Researcher: The target is a DUF3077 domain-containing protein from Pseudomonas.

Target sequence: MTHDLDSWTTVGTETCHDLYRIKPGVHVERAFQELSALLSMVRHLTQQADKNDDPVALEAARYLSALARALGTDIESGKALRDAIH

Starting binder sequence: SKEEQEEIREKRRKNAKKIDKALKRAKKLEKKKGGEDDLDEELDLLLEIISGLDIFFGLLAILRKLKKGGKKDKKKDKDEEDEKEEEKKEKD

Modelled complex:
Amino acid sequence: MTHDLDSWTTVGTETCHDLYRIKPGVHVERAFQELSALLSMVRHLTQQADKNDDPVALEAARYLSALARALGTDIESGKALRDAIH
Amino acid sequence: SKEEQEEIREKRRKNAKKIDKALKRAKKLEKKKGGEDDLDEELDLLLEIISGLDIFFGLLAILRKLKKGGKKDKKKDKDEEDEKEEEKKEKD
Repeated sequence: MTHDLDSWTTVGTETCHDLYRIKPGVHVERAFQELSALLSMVRHLTQQADKNDDPVALEAARYLSALARALGTDIESGKALRDAIH
Repeated sequence: SKEEQEEIREKRRKNAKKIDKALKRAKKLEKKKGGEDDLDEELDLLLEIISGLDIFFGLLAILRKLKKGGKKDKKKDKDEEDEKEEEKKEKD
């Protein structure tokens, strides 16, 4: 019951902001690291927006949260594809 | 509009807790070596939170714009009542 993480990658199906697309073939370990980094930035910007009533920080947090959603959804698609093929 | 600002702060506080929860789940997935059943559940929970964050941030941006006019005009009667109560406090 070997879990093959090397075959679990992003698929490149998800887009965000009608402009960006998740790069296909990013291994899931790297993808989770990037997702954690995105969420850390969203956390910080949300704190700044709340503390300083900063609309730019709020917009930045909103911008990055959509990217986190796209990345997370693409990771899930990669798992489903791996499971269907292997 | 003190009560309105309190509601926005409370919603932001709840959102911050969701962000913390999502970050903890993402870091758990980075380090997780368990079976596929655990990974499926953790991934589903994480994605549910992240999807809610995106919607929540969109709602906050809309509420900020509607405060100047627009659709919030129909709620303005309550906001004016709150402002009148604050003016009473200042007179006291």

All structures and binding outcomes here come from computed predictions, and none is a measurement.

The first step is E36F, in the binder's second helix. What happens?

Modeller: Predicted binding is about the same, so the starting sequence remains the working design. Binder E36 forms a salt bridge with target R82, while phenylalanine finds no lasting partner. That bridge appears dispensable.

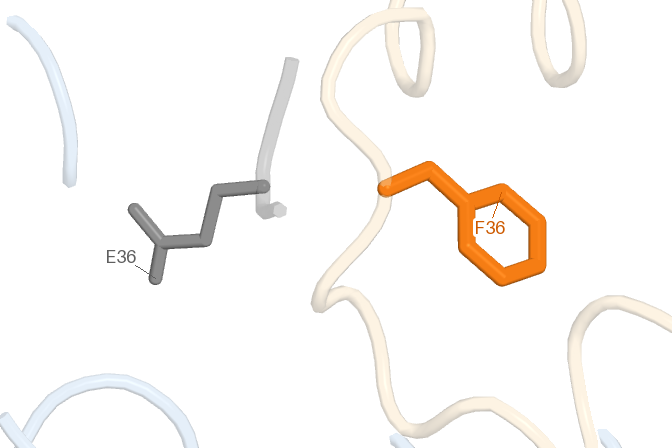
E36F, with the old binder laid onto the new pose, shows the old side chain in gray and the new in orange; target residues, blue in these close-ups, are too distant to be drawn here. The close-ups each come from a single predicted structure, whose polar contacts are dashed; the description keeps to bonds found in a majority of the models.

Researcher: What about L60I, further along that helix?

Modeller: It is a predicted gain, and I60 enters the working design. Both side chains rest against target L58, so the contacts don't explain the difference. Isoleucine branches closer to the backbone and may fit this spot better.

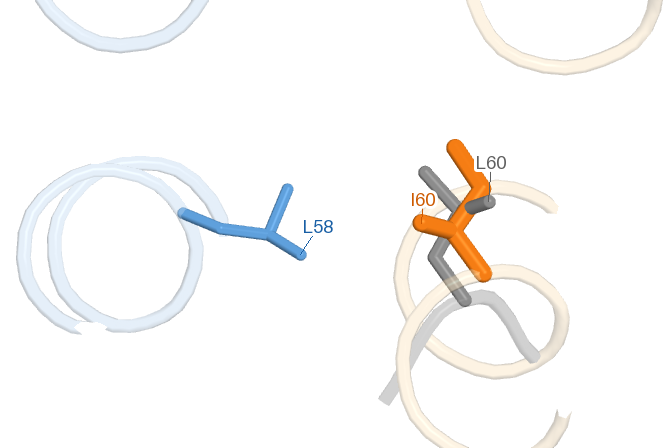
L60I is shown beside target L58.

Researcher: And L47F, in the same helix?

Modeller: That is a large predicted loss, and L47 stays. The leucine lies against target G72, T73 and E76, whereas the variant cannot be placed with confidence. Glycine lets a neighboring helix come very close, so there may be no room for a rigid ring.

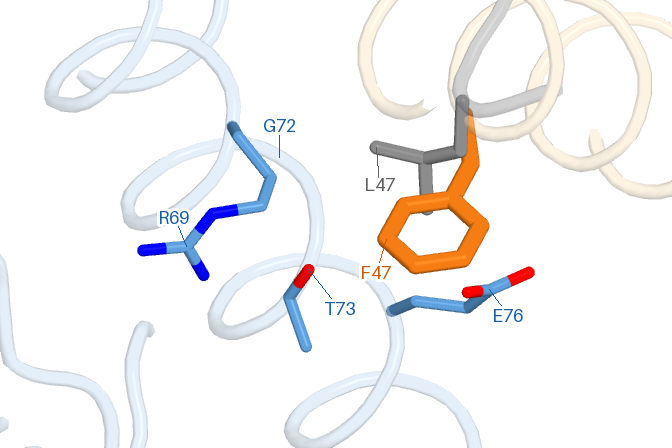
L47F is shown with target R69, G72, T73 and E76.

Researcher: How does L43D fare, one turn earlier?

Modeller: It is far less likely to bind, by the model, and is dropped. Binder L43 sits against target I75 and E76; with aspartate, no reliable pose emerges. The likely cost is replacing a hydrophobic contact with a negative charge beside a target glutamate.

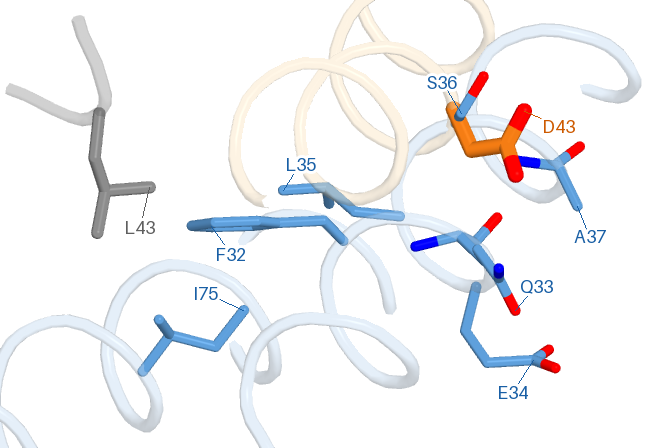
L43D, laid onto the earlier design's pose, is shown with target residues including F32, L35, S36 and I75.

Researcher: What comes of E30N in the first helix together with E36M?

Modeller: The pair comes out far behind in the prediction and is discarded. Binder E30 touches target Q33 and hydrogen bonds to S36, while binder E36 pairs with target R82, near the like-charged D83. The variant's pose is uncertain. Losing the R82 bridge was tolerated with E36F, but that doesn't establish which substitution is responsible here.

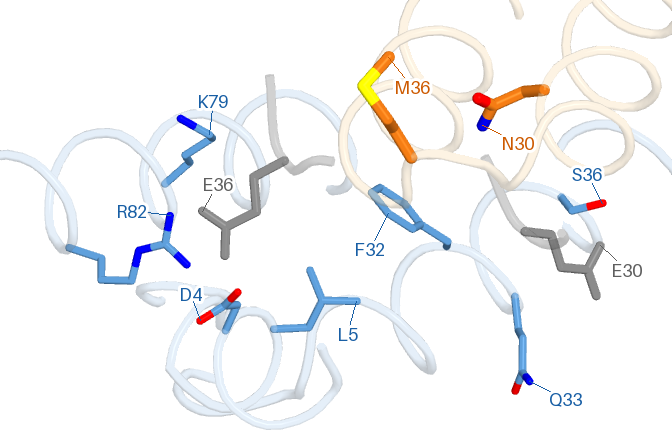
E30N and E36M, laid onto the earlier design's pose, are shown with target residues including F32, Q33, S36 and R82.

Researcher: And L29M, in the first helix?

Modeller: It is expected to hurt badly, so L29 is retained. Leucine leans on target F32, and the more flexible methionine keeps no consistent contact. Binder R64 also leaves target P55, although binder L43 gains target F32 and binder D54 pairs with target R69. These mixed changes don't readily explain so large a loss.

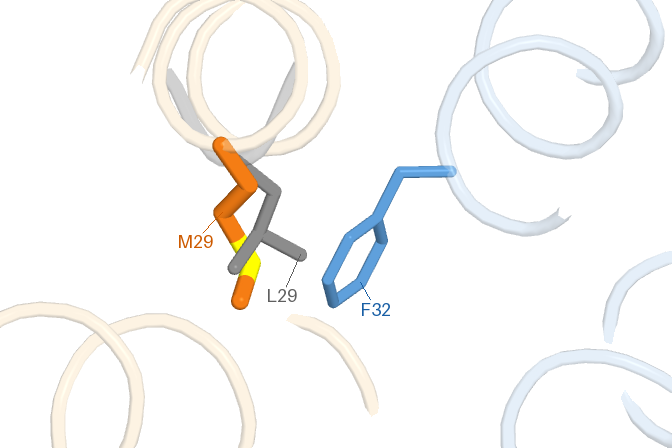
L29M is shown beside target F32.

Researcher: What does L39K do, early in the second helix?

Modeller: It makes a better predicted binder and joins the working design. The leucine touches target W8, while lysine reaches both W8 and F32. Binder D37 also gains a salt bridge with target K79. Lysine's long hydrocarbon stem can lie along aromatic rings while its charged tip stays exposed, which may be the advantage.

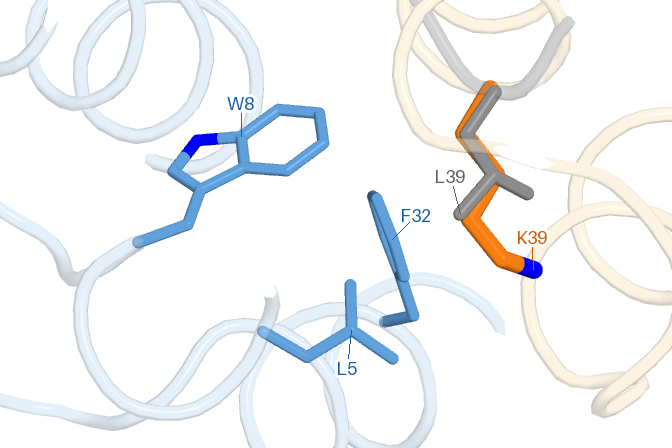
L39K is shown with target L5, W8 and F32.

Researcher: How about E42L with F57I, both in the second helix?

Modeller: Together they come out ahead in the prediction, and both carry forward. Binder E42 has no regular partner, but leucine meets target F32, plausibly extending the hydrophobic interface. Binder F57 spans target V42, T46, L58, A61, R62 and S65; the smaller isoleucine keeps T46, A61 and R62.

Elsewhere, binder L43 gains target W8 and F32, and binder D40 pairs with target K79, while binder R12 and I19 lose contacts. Neither substitution can be credited alone.

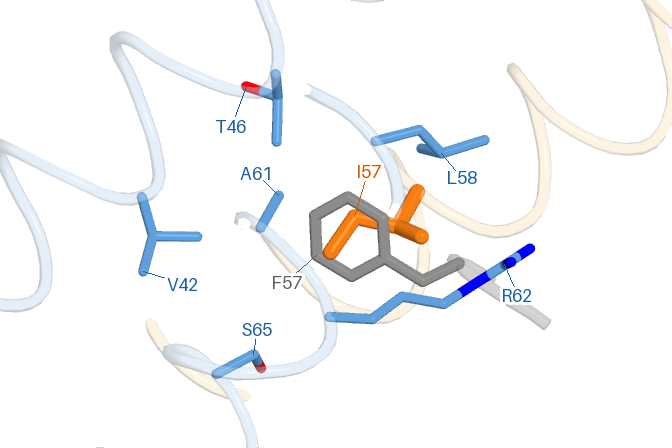
F57I is shown with target V42, T46, L58, A61, R62 and S65.

Researcher: And E30S combined with D54A?

Modeller: The prediction is essentially level, and the working design stays as it is. Serine gives up binder E30's contacts with target Q33 and S36. Alanine gives up binder D54's hydrogen bond to target S65 and salt bridge with R69. Binder S51 picks up a hydrogen bond to R69, perhaps compensating. Neither original side chain looks essential.

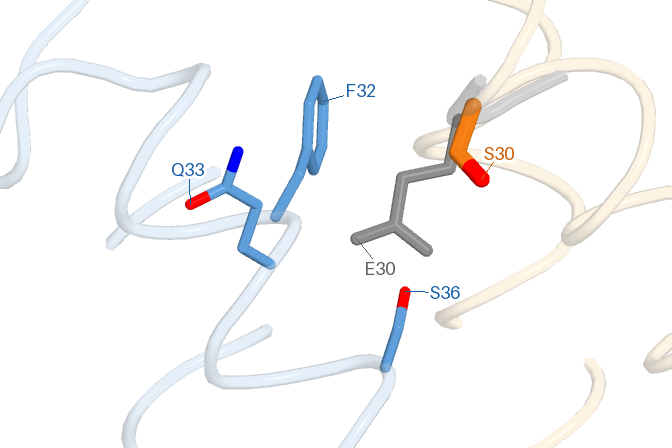
E30S is shown with target F32, Q33 and S36.

Researcher: What about D54Y alone?

Modeller: It is a much poorer predicted binder, so D54 stays. Tyrosine trades the polar bonds to target S65 and R69 for contact with A66 and R69. The first helix's contacts rearrange, and binder I49 loses target L39. Since alanine was tolerated in the previous pair, bulk is a likelier problem than the missing charge.

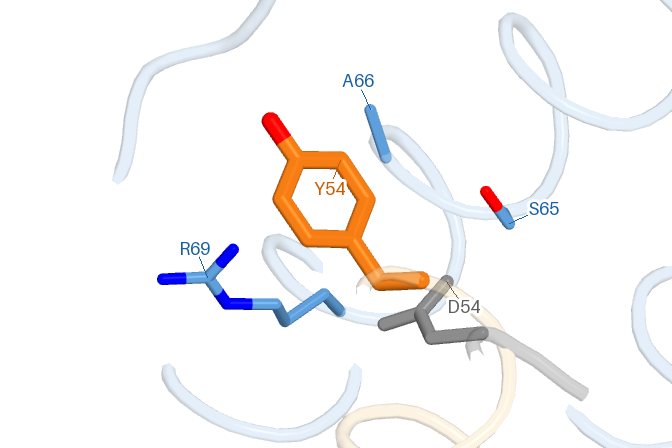
D54Y is shown with target S65, A66 and R69.

Researcher: The next step pairs K27D in the first helix with L53G in the second. What is the outcome?

Modeller: A large predicted loss, and neither is kept. Binder K27 only grazes target S40, but binder L53 nestles against target L39, V42 and R43. The variant has no trustworthy pose. Glycine removes that packing and tends to destabilize helices, making it the stronger suspect, though it isn't tested alone.

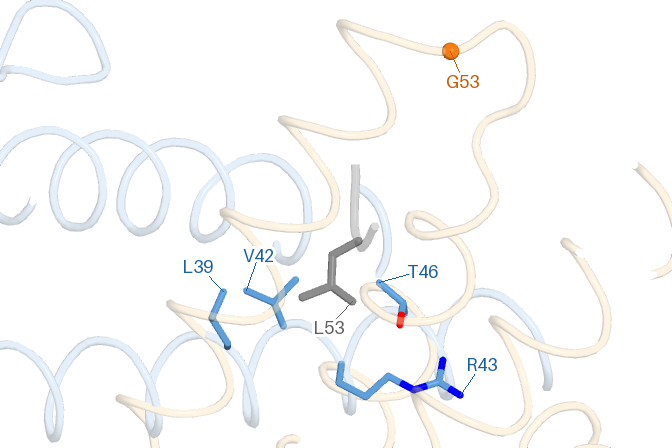
L53G, laid onto the earlier design's pose, is shown with target L39, V42, R43 and T46.

Researcher: And L43N with F56Y?

Modeller: They come out far behind in the prediction and are set aside. Binder L43 contacts target W8, F32, I75 and E76, whereas asparagine touches only K79. Binder position 56 meets target T46 with either ring. The pose moves, separating binder K39 from target W8 and binder I50 from target A68. As with L43D, a polar side chain seems ill suited to position 43, though F56Y may contribute.

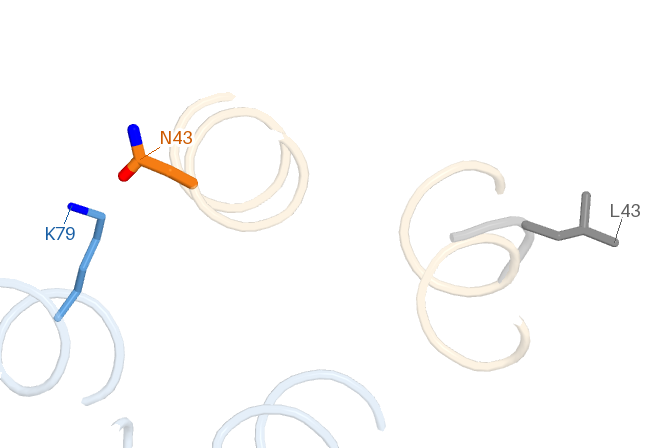
L43N is shown with target K79, with the old binder laid onto the new pose.

Researcher: What happens with D40R and L42I, early in the second helix?

Modeller: Predicted binding hardly changes, so D40 and L42 remain. Arginine replaces the salt bridge to target K79 with a contact between like charges, while isoleucine preserves the contact with target F32. New hydrogen bonds, from binder K27 to target S40 and binder R64 to the backbone of target A49, may offset any repulsion.

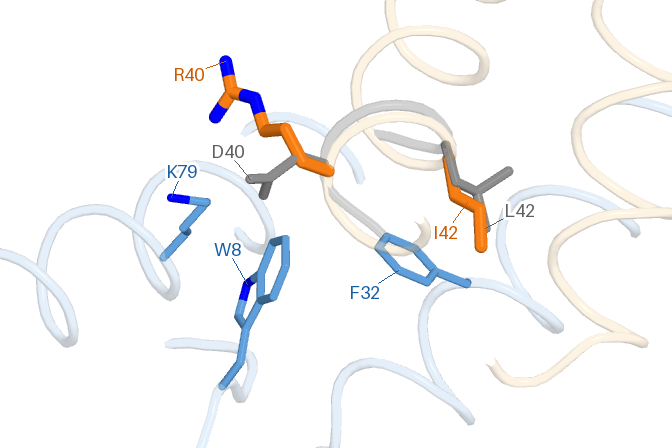
D40R and L42I are shown with target W8, F32 and K79.

Researcher: How about A16Y in the first helix, with E83W near the binder's end?

Modeller: The pair is expected to hurt and is not adopted. Binder A16 just brushes target R43, while tyrosine lies against R43 and Q47. Binder position 83 has no stable partner either way, and binder R64 gains a salt bridge with target D53. The added contacts leave the loss unexplained.

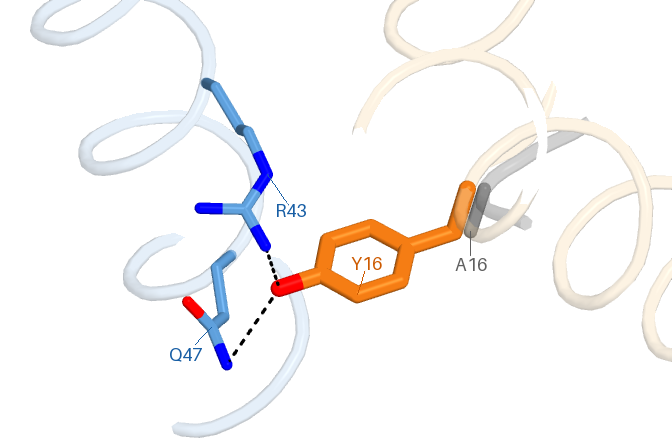
A16Y is shown with target R43 and Q47.

Researcher: And L43Y together with I60K?

Modeller: That variant is much less likely to bind, by the model, and goes no further. Tyrosine keeps the leucine's partners and adds target K79, but lysine loses binder I60's contacts with target T46, D50 and L58. The binder changes position, its K39 leaving target W8 and F32 and its D40 leaving target K79. Crowding at 43, lost hydrophobic packing at 60, or both could be responsible.

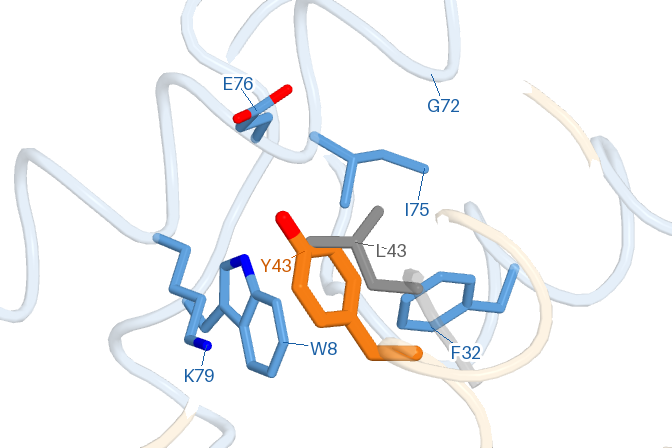
L43Y is shown with target W8, F32, G72, I75, E76 and K79.

Researcher: What does K78Q do, late in the second helix?

Modeller: It leaves the prediction about even and isn't carried forward. Neither side chain engages the target consistently, so this charge probably matters little to the interface.

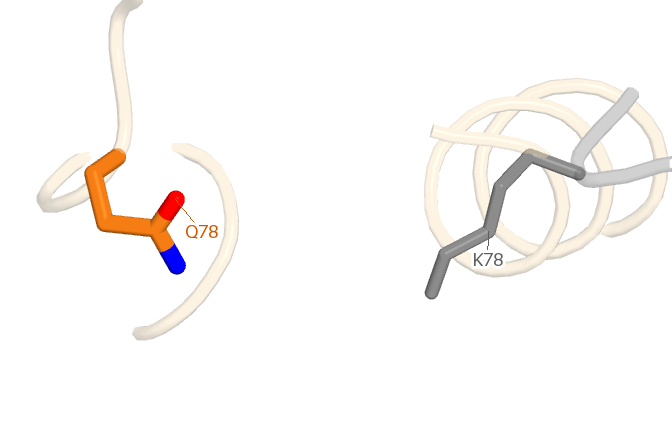
K78Q is shown with the old binder laid onto the new pose and no target residue near enough to draw.

Researcher: What about K27Y with L46I, one in each helix?

Modeller: They give a poorer predicted binder, so the working design is unchanged. Tyrosine loses binder K27's faint contact with target S40. Isoleucine keeps binder L46's partners, target F32, L35 and L39, but binder L53 loses target L39. The different branching might disturb neighboring packing, although the two effects can't be separated.

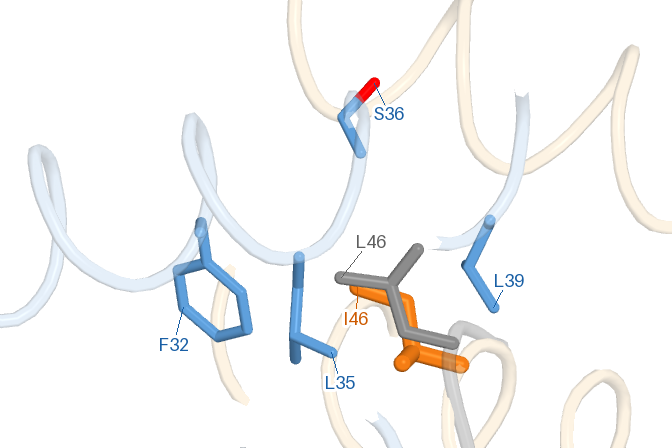
L46I is shown with target F32, L35, S36 and L39.

Researcher: And E86D, near the binder's end?

Modeller: There is no appreciable predicted change, and E86 stays. Neither acid holds a target contact, and the charge is preserved. Binder K39 loses target W8 without evident cost.

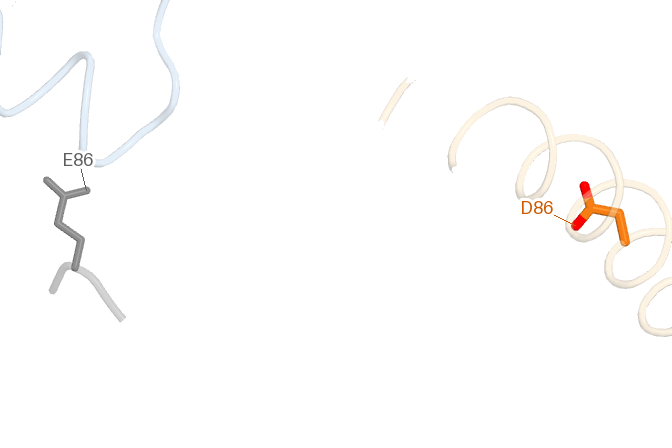
E86D is shown with the old binder laid onto the new pose and no target residue within drawing range.

Researcher: How do G34M, in the loop between the helices, and F56L fare?

Modeller: They are a predicted gain, and both enter the working design. Binder G34 skims target L5, and methionine only skims target F32. Leucine keeps binder F56's contact with target T46. Binder R64 gains a salt bridge with target D53, while binder I57 loses T46. A smaller residue at 56 may fit more easily, but the contacts don't settle which substitution helps.

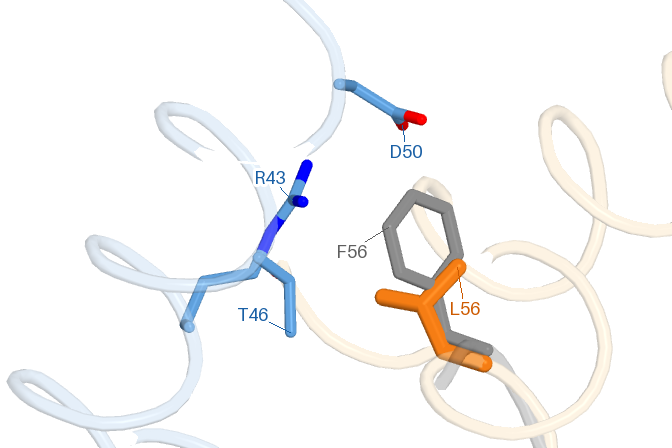
F56L is shown with target R43, T46 and D50.

Researcher: Which design is best overall, and what does this target want?

Modeller: The best carries G34M, L39K, E42L, F56L, F57I and L60I. It is far more likely to bind than the start, by the model, and its predicted interface is confident.

Final binder sequence: SKEEQEEIREKRRKNAKKIDKALKRAKKLEKKKMGEDDKDELLDLLLEIISGLDILIGLIAILRKLKKGGKKDKKKDKDEEDEKEEEKKEKD

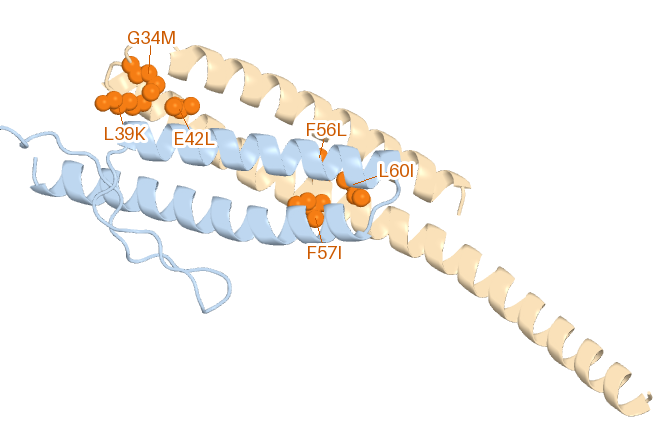
The whole final complex shows the target in pale blue and the binder in pale orange, with side chains that differ from the start as orange spheres.

The predictions favor a stripe of aliphatic side chains along the binder's second helix. At one end, binder L42, L43 and L46 gather around target F32, with L43 also reaching target W8 and I75. Binder K39 lies across target W8 and F32 and pairs with target E29. In the middle, binder L47 sits over target G72, while binder I49, I50 and L53 cover target L39. Further along, binder L56, I57 and I60 meet the surface formed by target T46, L58, A61 and R62. On the first helix, leucine is preferred to methionine at binder position 29.

Complementary charges border this stripe, including binder R12 with target D50, binder D20 with target R43, and binder R64 with target D53. Those at binder positions 36, 40 and 54 appear replaceable in some combinations.

The predictions argue against aromatic bulk at binder positions 47 and 54 and against aspartate at 43. On evidence from paired substitutions only, they also disfavor asparagine or tyrosine at 43, glycine at 53 and lysine at 60. Above all, they favor leucine and isoleucine that fit the target's helical surface closely.